# Nanobody variants against a Flavobacteriaceae BRCT domain

A loop tyrosine, next to a lysine and just ahead of a helix bearing both charged and nonpolar side chains, marks the site studied here. The target is a BRCT domain-containing protein from a Flavobacteriaceae bacterium, and the binder is a nanobody. All structures and outcomes are computed, not measured in an assay.

Target sequence: MNTKESLQGKAIVISGVFEKYSRKELKAIIGEGGGKASSSISKNTSFILAGDKMGPNKKLKAEELNIEMIGEEEFIKKYI

Starting nanobody: QVQLQESGGGLVQAGGSLRLSCAASGTTSRFLEMGWYRQAPGKQREWVAGILLTVFTKYADFVKGRFTISRDNAKNTVFLQMNSLKPEDTAVYYCNRSSRLGGRGLGPWGKGTQVTVSS

Numbering is sequential along each chain and follows no antibody scheme. Every swap is in the binder, and each variant is compared with the baseline, the best design up to that point.

## 1. Glu33Gly

Predicted binding after Glu33Gly is worse than that of the baseline. In CDR1, Glu33 forms a salt bridge with target Lys20, and both hydrogen-bonds to and rests against target Tyr21. Glycine has no side chain for either role, which may explain why the complex cannot be modelled reliably.

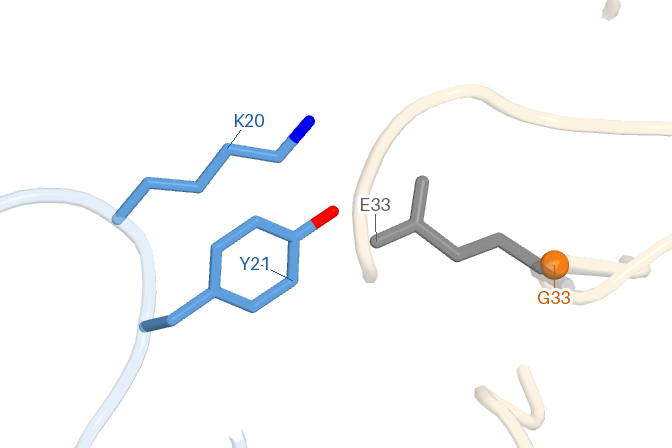
Glu33Gly laid onto the earlier pose near target Lys20 and Tyr21, with the old side chain gray, the new orange and target residues blue. Each close-up shows one of several predicted models, with close polar atoms joined by dashes; the text goes by what most predictions agree on, which may be fewer bonds.

## 2. Leu101Ser

The Leu101Ser variant is predicted to be the stronger binder and becomes the baseline. Leu101, in CDR3, only grazes target Glu25, and serine makes no lasting contact. Binder Arg100 gains a salt bridge with Glu25, while binder Ser99 loses its backbone hydrogen bond to target Lys20. Removing a greasy side chain may give the opposite charges room to pair.

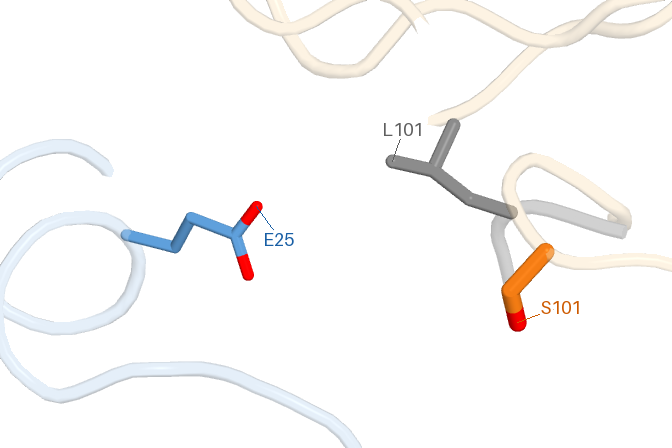
Leu101Ser beside target Glu25.

## 3. Leu52Trp and Leu53His

The Leu52Trp and Leu53His mutant looks like a large step backward in the prediction. In CDR2, Leu52 lies against target Tyr21, Glu25 and Ile29, and Leu53 against target Ala28 and Glu32. With the rings in place, no dependable pose emerges. Extra bulk or polarity could be responsible, but the two swaps cannot be separated.

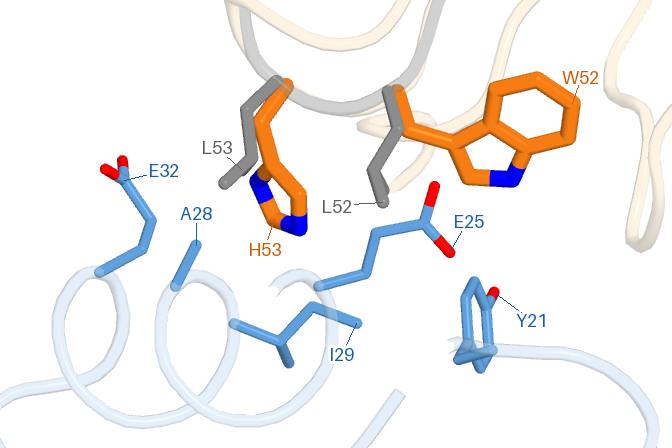
Leu52Trp and Leu53His laid onto the earlier pose, with target Tyr21, Glu25, Ala28, Ile29 and Glu32.

## 4. Leu52Ile

Leu52Ile sharply weakens predicted affinity. Leucine's contacts with target Tyr21, Glu25 and Ile29 give way to an uncertain pose. Isoleucine is equally large and similarly hydrophobic but branches nearer the backbone, so shape seems to matter here.

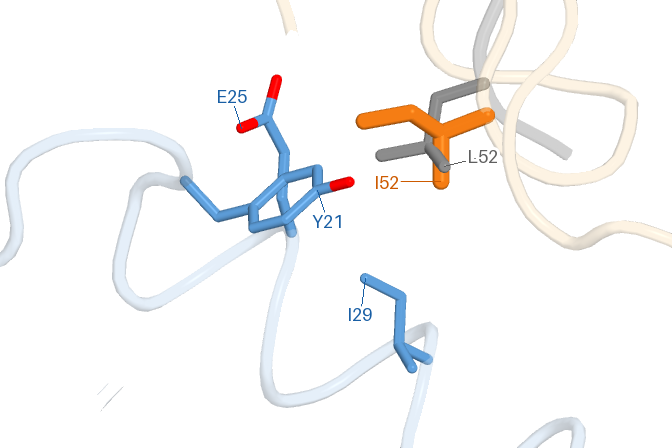
Leu52Ile among target Tyr21, Glu25 and Ile29.

## 5. Phe56Gln

Modelled binding after Phe56Gln falls far below the baseline. The CDR2 ring covers target Lys24, Glu25 and Ala28, whereas the glutamine variant finds no convincing placement. A flat, nonpolar face probably suits the alanine and the carbon stems of the charged residues better than a flexible amide does.

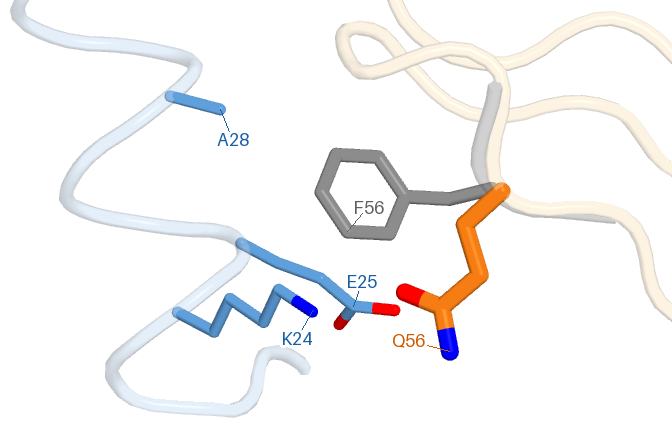
Phe56Gln laid onto the earlier pose, with target Lys24, Glu25 and Ala28.

## 6. Leu32Asp and Phe56Ile

The variant with Leu32Asp and Phe56Ile is predicted to be much the weaker binder, and its pose is unreliable. Binder Leu32, in CDR1, ordinarily contacts target Ile29 and Ile80. One swap brings charge to that nonpolar patch, and the other removes the ring from target Lys24, Glu25 and Ala28. Either could be costly.

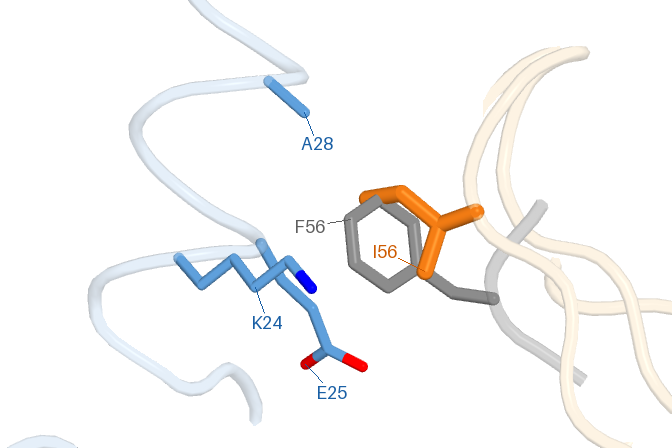
Phe56Ile beside target Lys24, Glu25 and Ala28.

## 7. Leu32Asn and Leu53Met

The Leu32Asn and Leu53Met mutant looks like a major computed setback. The two leucines span target Ile29, Ile80, Ala28 and Glu32, and no trustworthy arrangement appears with a short amide and a flexible thioether in their place. Neither swap can be blamed alone.

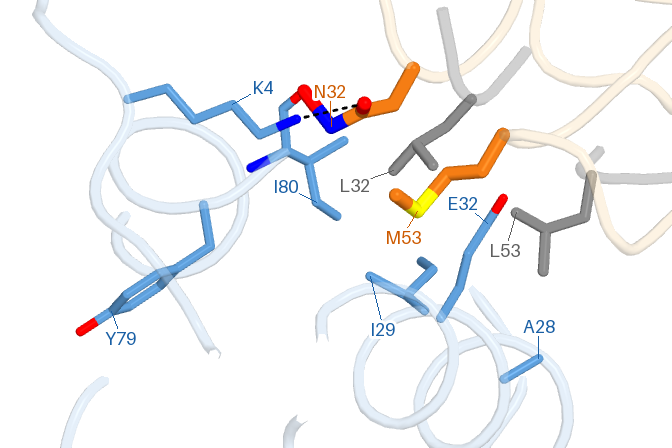
Leu32Asn and Leu53Met, with target Lys4, Ala28, Ile29, Glu32, Tyr79 and Ile80.

## 8. Leu32Gln

Leu32Gln improves predicted affinity and is carried forward. Glutamine gives up leucine's contacts with target Ile29 and Ile80, and the pose shifts. Binder Phe31 now meets target Leu7 and Ile29, and binder Arg30 hydrogen-bonds to the backbone of target Glu32, while binder Glu33 loses its hold on target Tyr21. The benefit seems to come from reseating CDR1 so that a ring takes over the nonpolar patch.

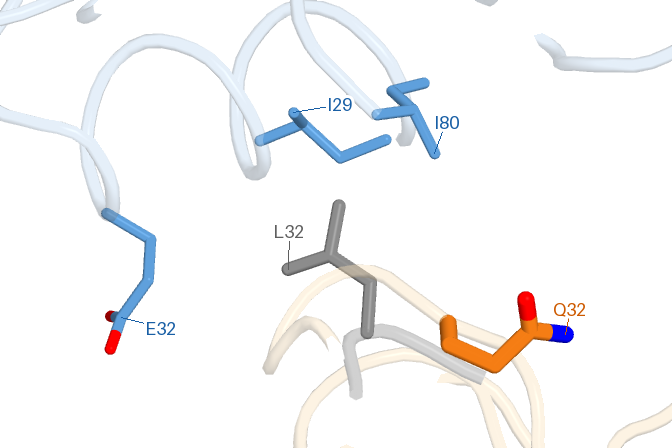
Leu32Gln near target Ile29, Glu32 and Ile80.

## 9. Ser29Asn and Phe31Gly

Computed binding after Ser29Asn and Phe31Gly is far worse than the baseline's. In CDR1, Ser29 hydrogen-bonds to the backbone of target Ile80, and Phe31 nestles among target Leu7, Ile29, Glu32, Gly33 and Ile80. The variant has no well-defined pose. Losing the ring is a plausible cause, though its effect is not isolated.

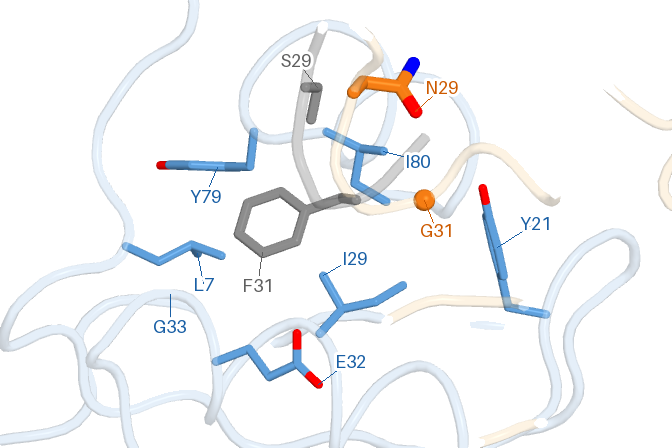
Ser29Asn and Phe31Gly, with target Leu7, Tyr21, Ile29, Glu32, Gly33, Tyr79 and Ile80.

## 10. Leu53Phe

The Leu53Phe variant is expected to bind much more weakly. Leu53 now sits against target Ala28, Ile29 and Glu32, and phenylalanine leaves the docking uncertain. Both residues are hydrophobic, so the larger, rigid ring probably fits this stretch of helix poorly.

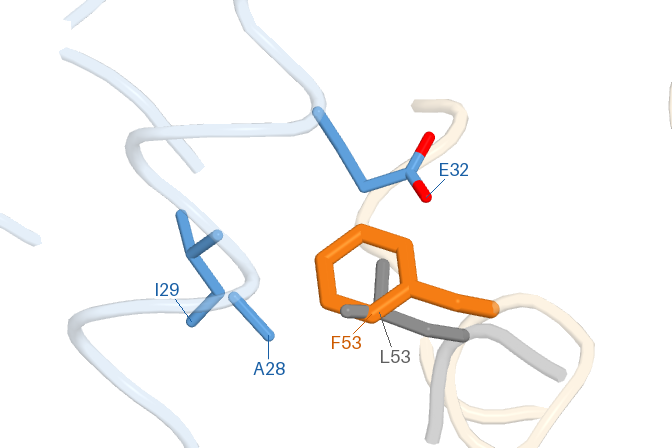
Leu53Phe beside target Ala28, Ile29 and Glu32.

## 11. Ser99Asp

The Ser99Asp mutant looks like an improvement in the prediction and becomes the baseline. Ser99, in CDR3, has no persistent contact, whereas Asp99 restores the backbone hydrogen bond to target Lys20. A negative charge near that lysine may help position the loop.

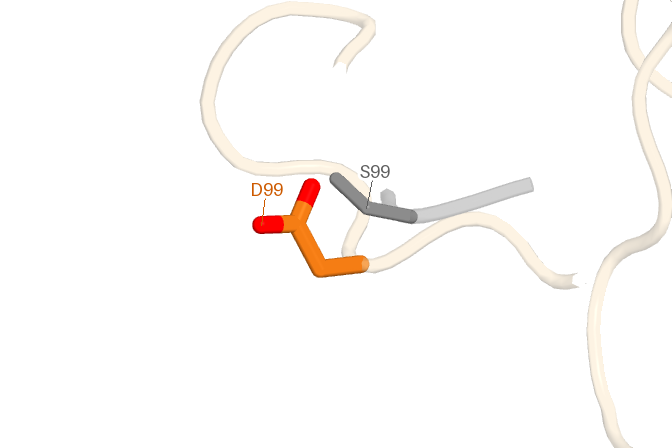
Ser99Asp, with no target residue close enough to be drawn.

## 12. Glu33Pro and Gly105Ala

Together, Glu33Pro and Gly105Ala raise predicted affinity, and both are kept. Binder Glu33 no longer holds any steady contact, while proline settles against target Tyr21, a common pairing of rings. CDR3 position 105 makes no lasting contact as either residue, and binder Arg100 loses a hydrogen bond to the backbone of target Lys20. The proline contact offers an explanation, but alanine could also contribute by stiffening its loop.

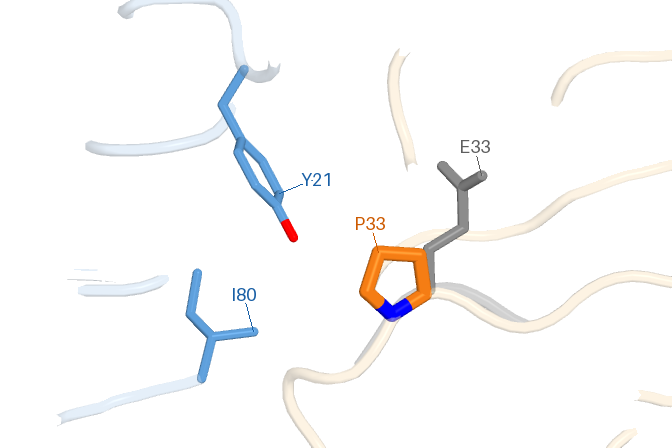
Glu33Pro, with target Tyr21 and Ile80.

## 13. Gln32Leu

Predicted binding after Gln32Leu is far worse than that of the baseline. Glutamine and the restored leucine each merely brush target Ile80, so the contacts do not explain the loss. The direction agrees with the earlier preference for glutamine over leucine.

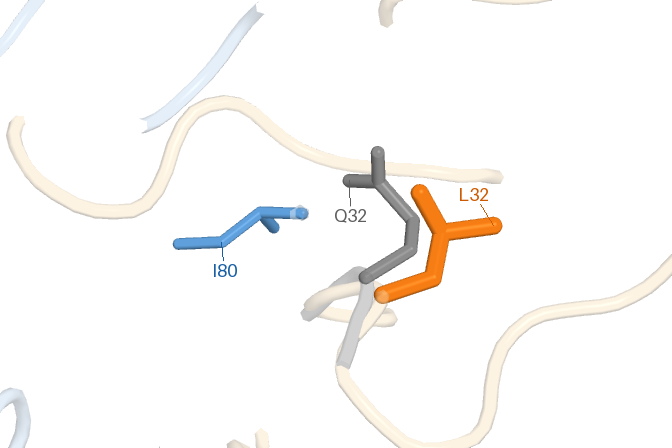
Gln32Leu beside target Ile80.

## 14. Gln32Arg

The Gln32Arg variant is predicted to be neither stronger nor weaker, so glutamine stays. Arginine makes fuller contact with target Ile80 but brings its positive charge close to target Lys4. Binder Arg100 also loses its contact with target Tyr21 and its salt bridge with target Glu25. The gain and the losses may cancel.

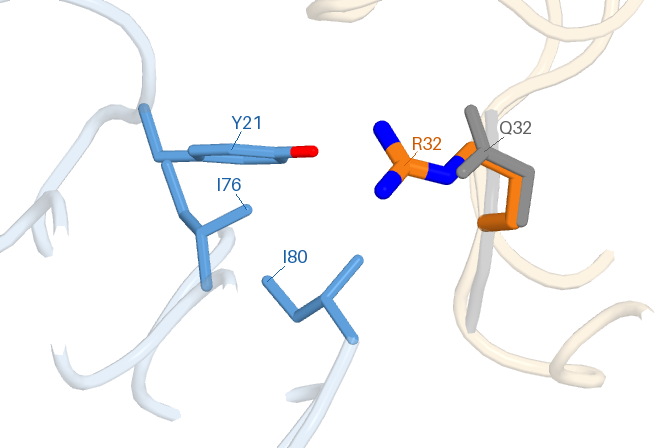
Gln32Arg, with target Tyr21, Ile76 and Ile80.

## 15. Thr27Ser and Leu52Ser

The Thr27Ser and Leu52Ser mutant looks like a large modelled loss, with no credible pose. Thr27, in CDR1, only skims target Asn2, while Leu52 contacts target Tyr21, Glu25 and Ile29. Shrinking the leucine to a polar serine is the likelier cause, although the pair leaves this unproven.

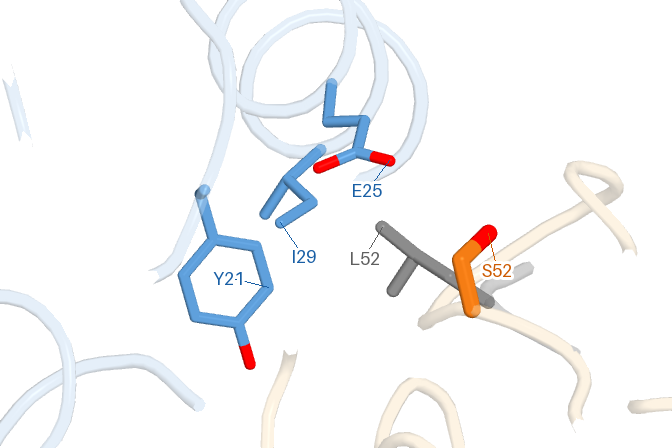
Leu52Ser laid onto the earlier pose, with target Tyr21, Glu25 and Ile29.

## 16. Gly102Thr and Arg104Glu

Gly102Thr with Arg104Glu improves expected affinity, and both enter the baseline. Neither CDR3 position holds a steady target contact before or after, but binder Asp99 now rests against target Lys20. The effect is presumably indirect, through loop shape or charge, and cannot be assigned to one swap.

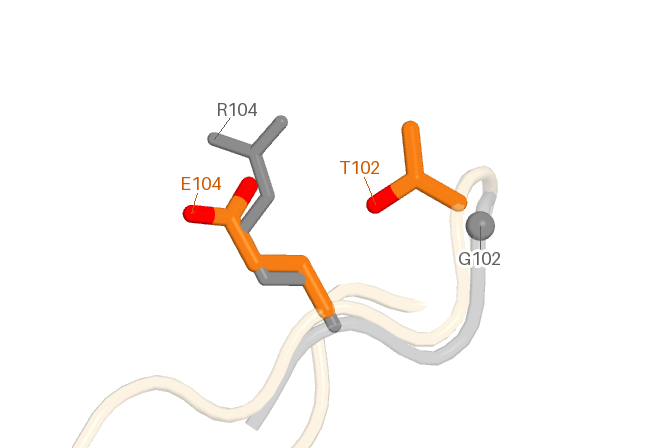
Gly102Thr and Arg104Glu, with no target residue close enough to be drawn.

## 17. Leu53Met

Computed binding after Leu53Met is worse than the baseline's, so leucine stays. Methionine keeps the contacts with target Ala28, Ile29 and Glu32, and binder Thr27 gains one with target Met1. These contacts do not account for the decline, though a compact, branched side chain may fit better than a flexible one.

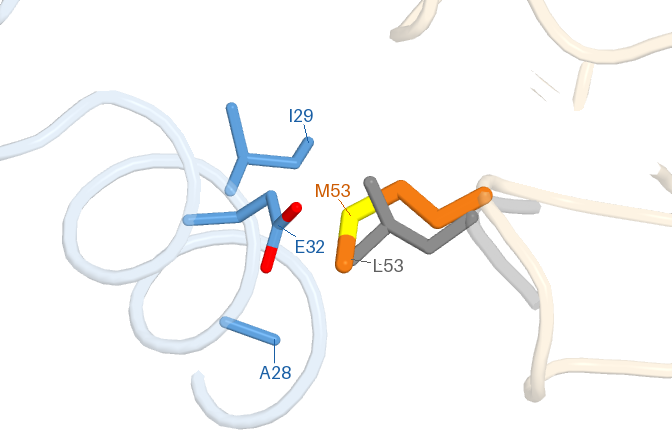
Leu53Met beside target Ala28, Ile29 and Glu32.

## The resulting design and what the target favors

The best design is variant 16, carrying Leu32Gln, Glu33Pro, Ser99Asp, Leu101Ser, Gly102Thr, Arg104Glu and Gly105Ala. It is predicted to bind far better than the starting nanobody, with a confidently modelled interface.

Final nanobody: QVQLQESGGGLVQAGGSLRLSCAASGTTSRFQPMGWYRQAPGKQREWVAGILLTVFTKYADFVKGRFTISRDNAKNTVFLQMNSLKPEDTAVYYCNRSDRSTGEALGPWGKGTQVTVSS

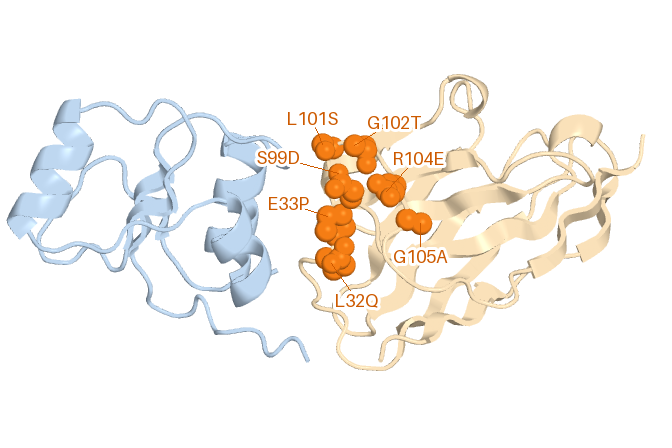
The final complex, with the target pale blue, the binder pale orange and side chains that differ from the start as orange spheres.

The predictions favor closely fitted nonpolar side chains along the target helix. Binder Leu52 covers target Tyr21, Glu25 and Ile29, binder Leu53 covers target Ala28, Ile29 and Glu32, and binder Phe56 covers target Lys24, Glu25 and Ala28. In CDR1, Phe31 lies against target Ile29, Glu32, Gly33 and Ile80, Arg30 bonds to the backbone of target Glu32, and Pro33 meets target Tyr21. Binder position 32 does best with a long polar residue, glutamine or arginine.

In CDR3, the predictions favor complementary charges: Asp99 for target Lys20 and Arg100 for target Glu25, with a small polar Ser101 alongside. They argue against leucine at binder positions 32 and 101, glycine at 33, and swaps that remove the Phe31 ring. Most consistently, they discourage replacing Leu52, Leu53 or Phe56, since every variant that does so fares worse, even when the new side chain is also hydrophobic.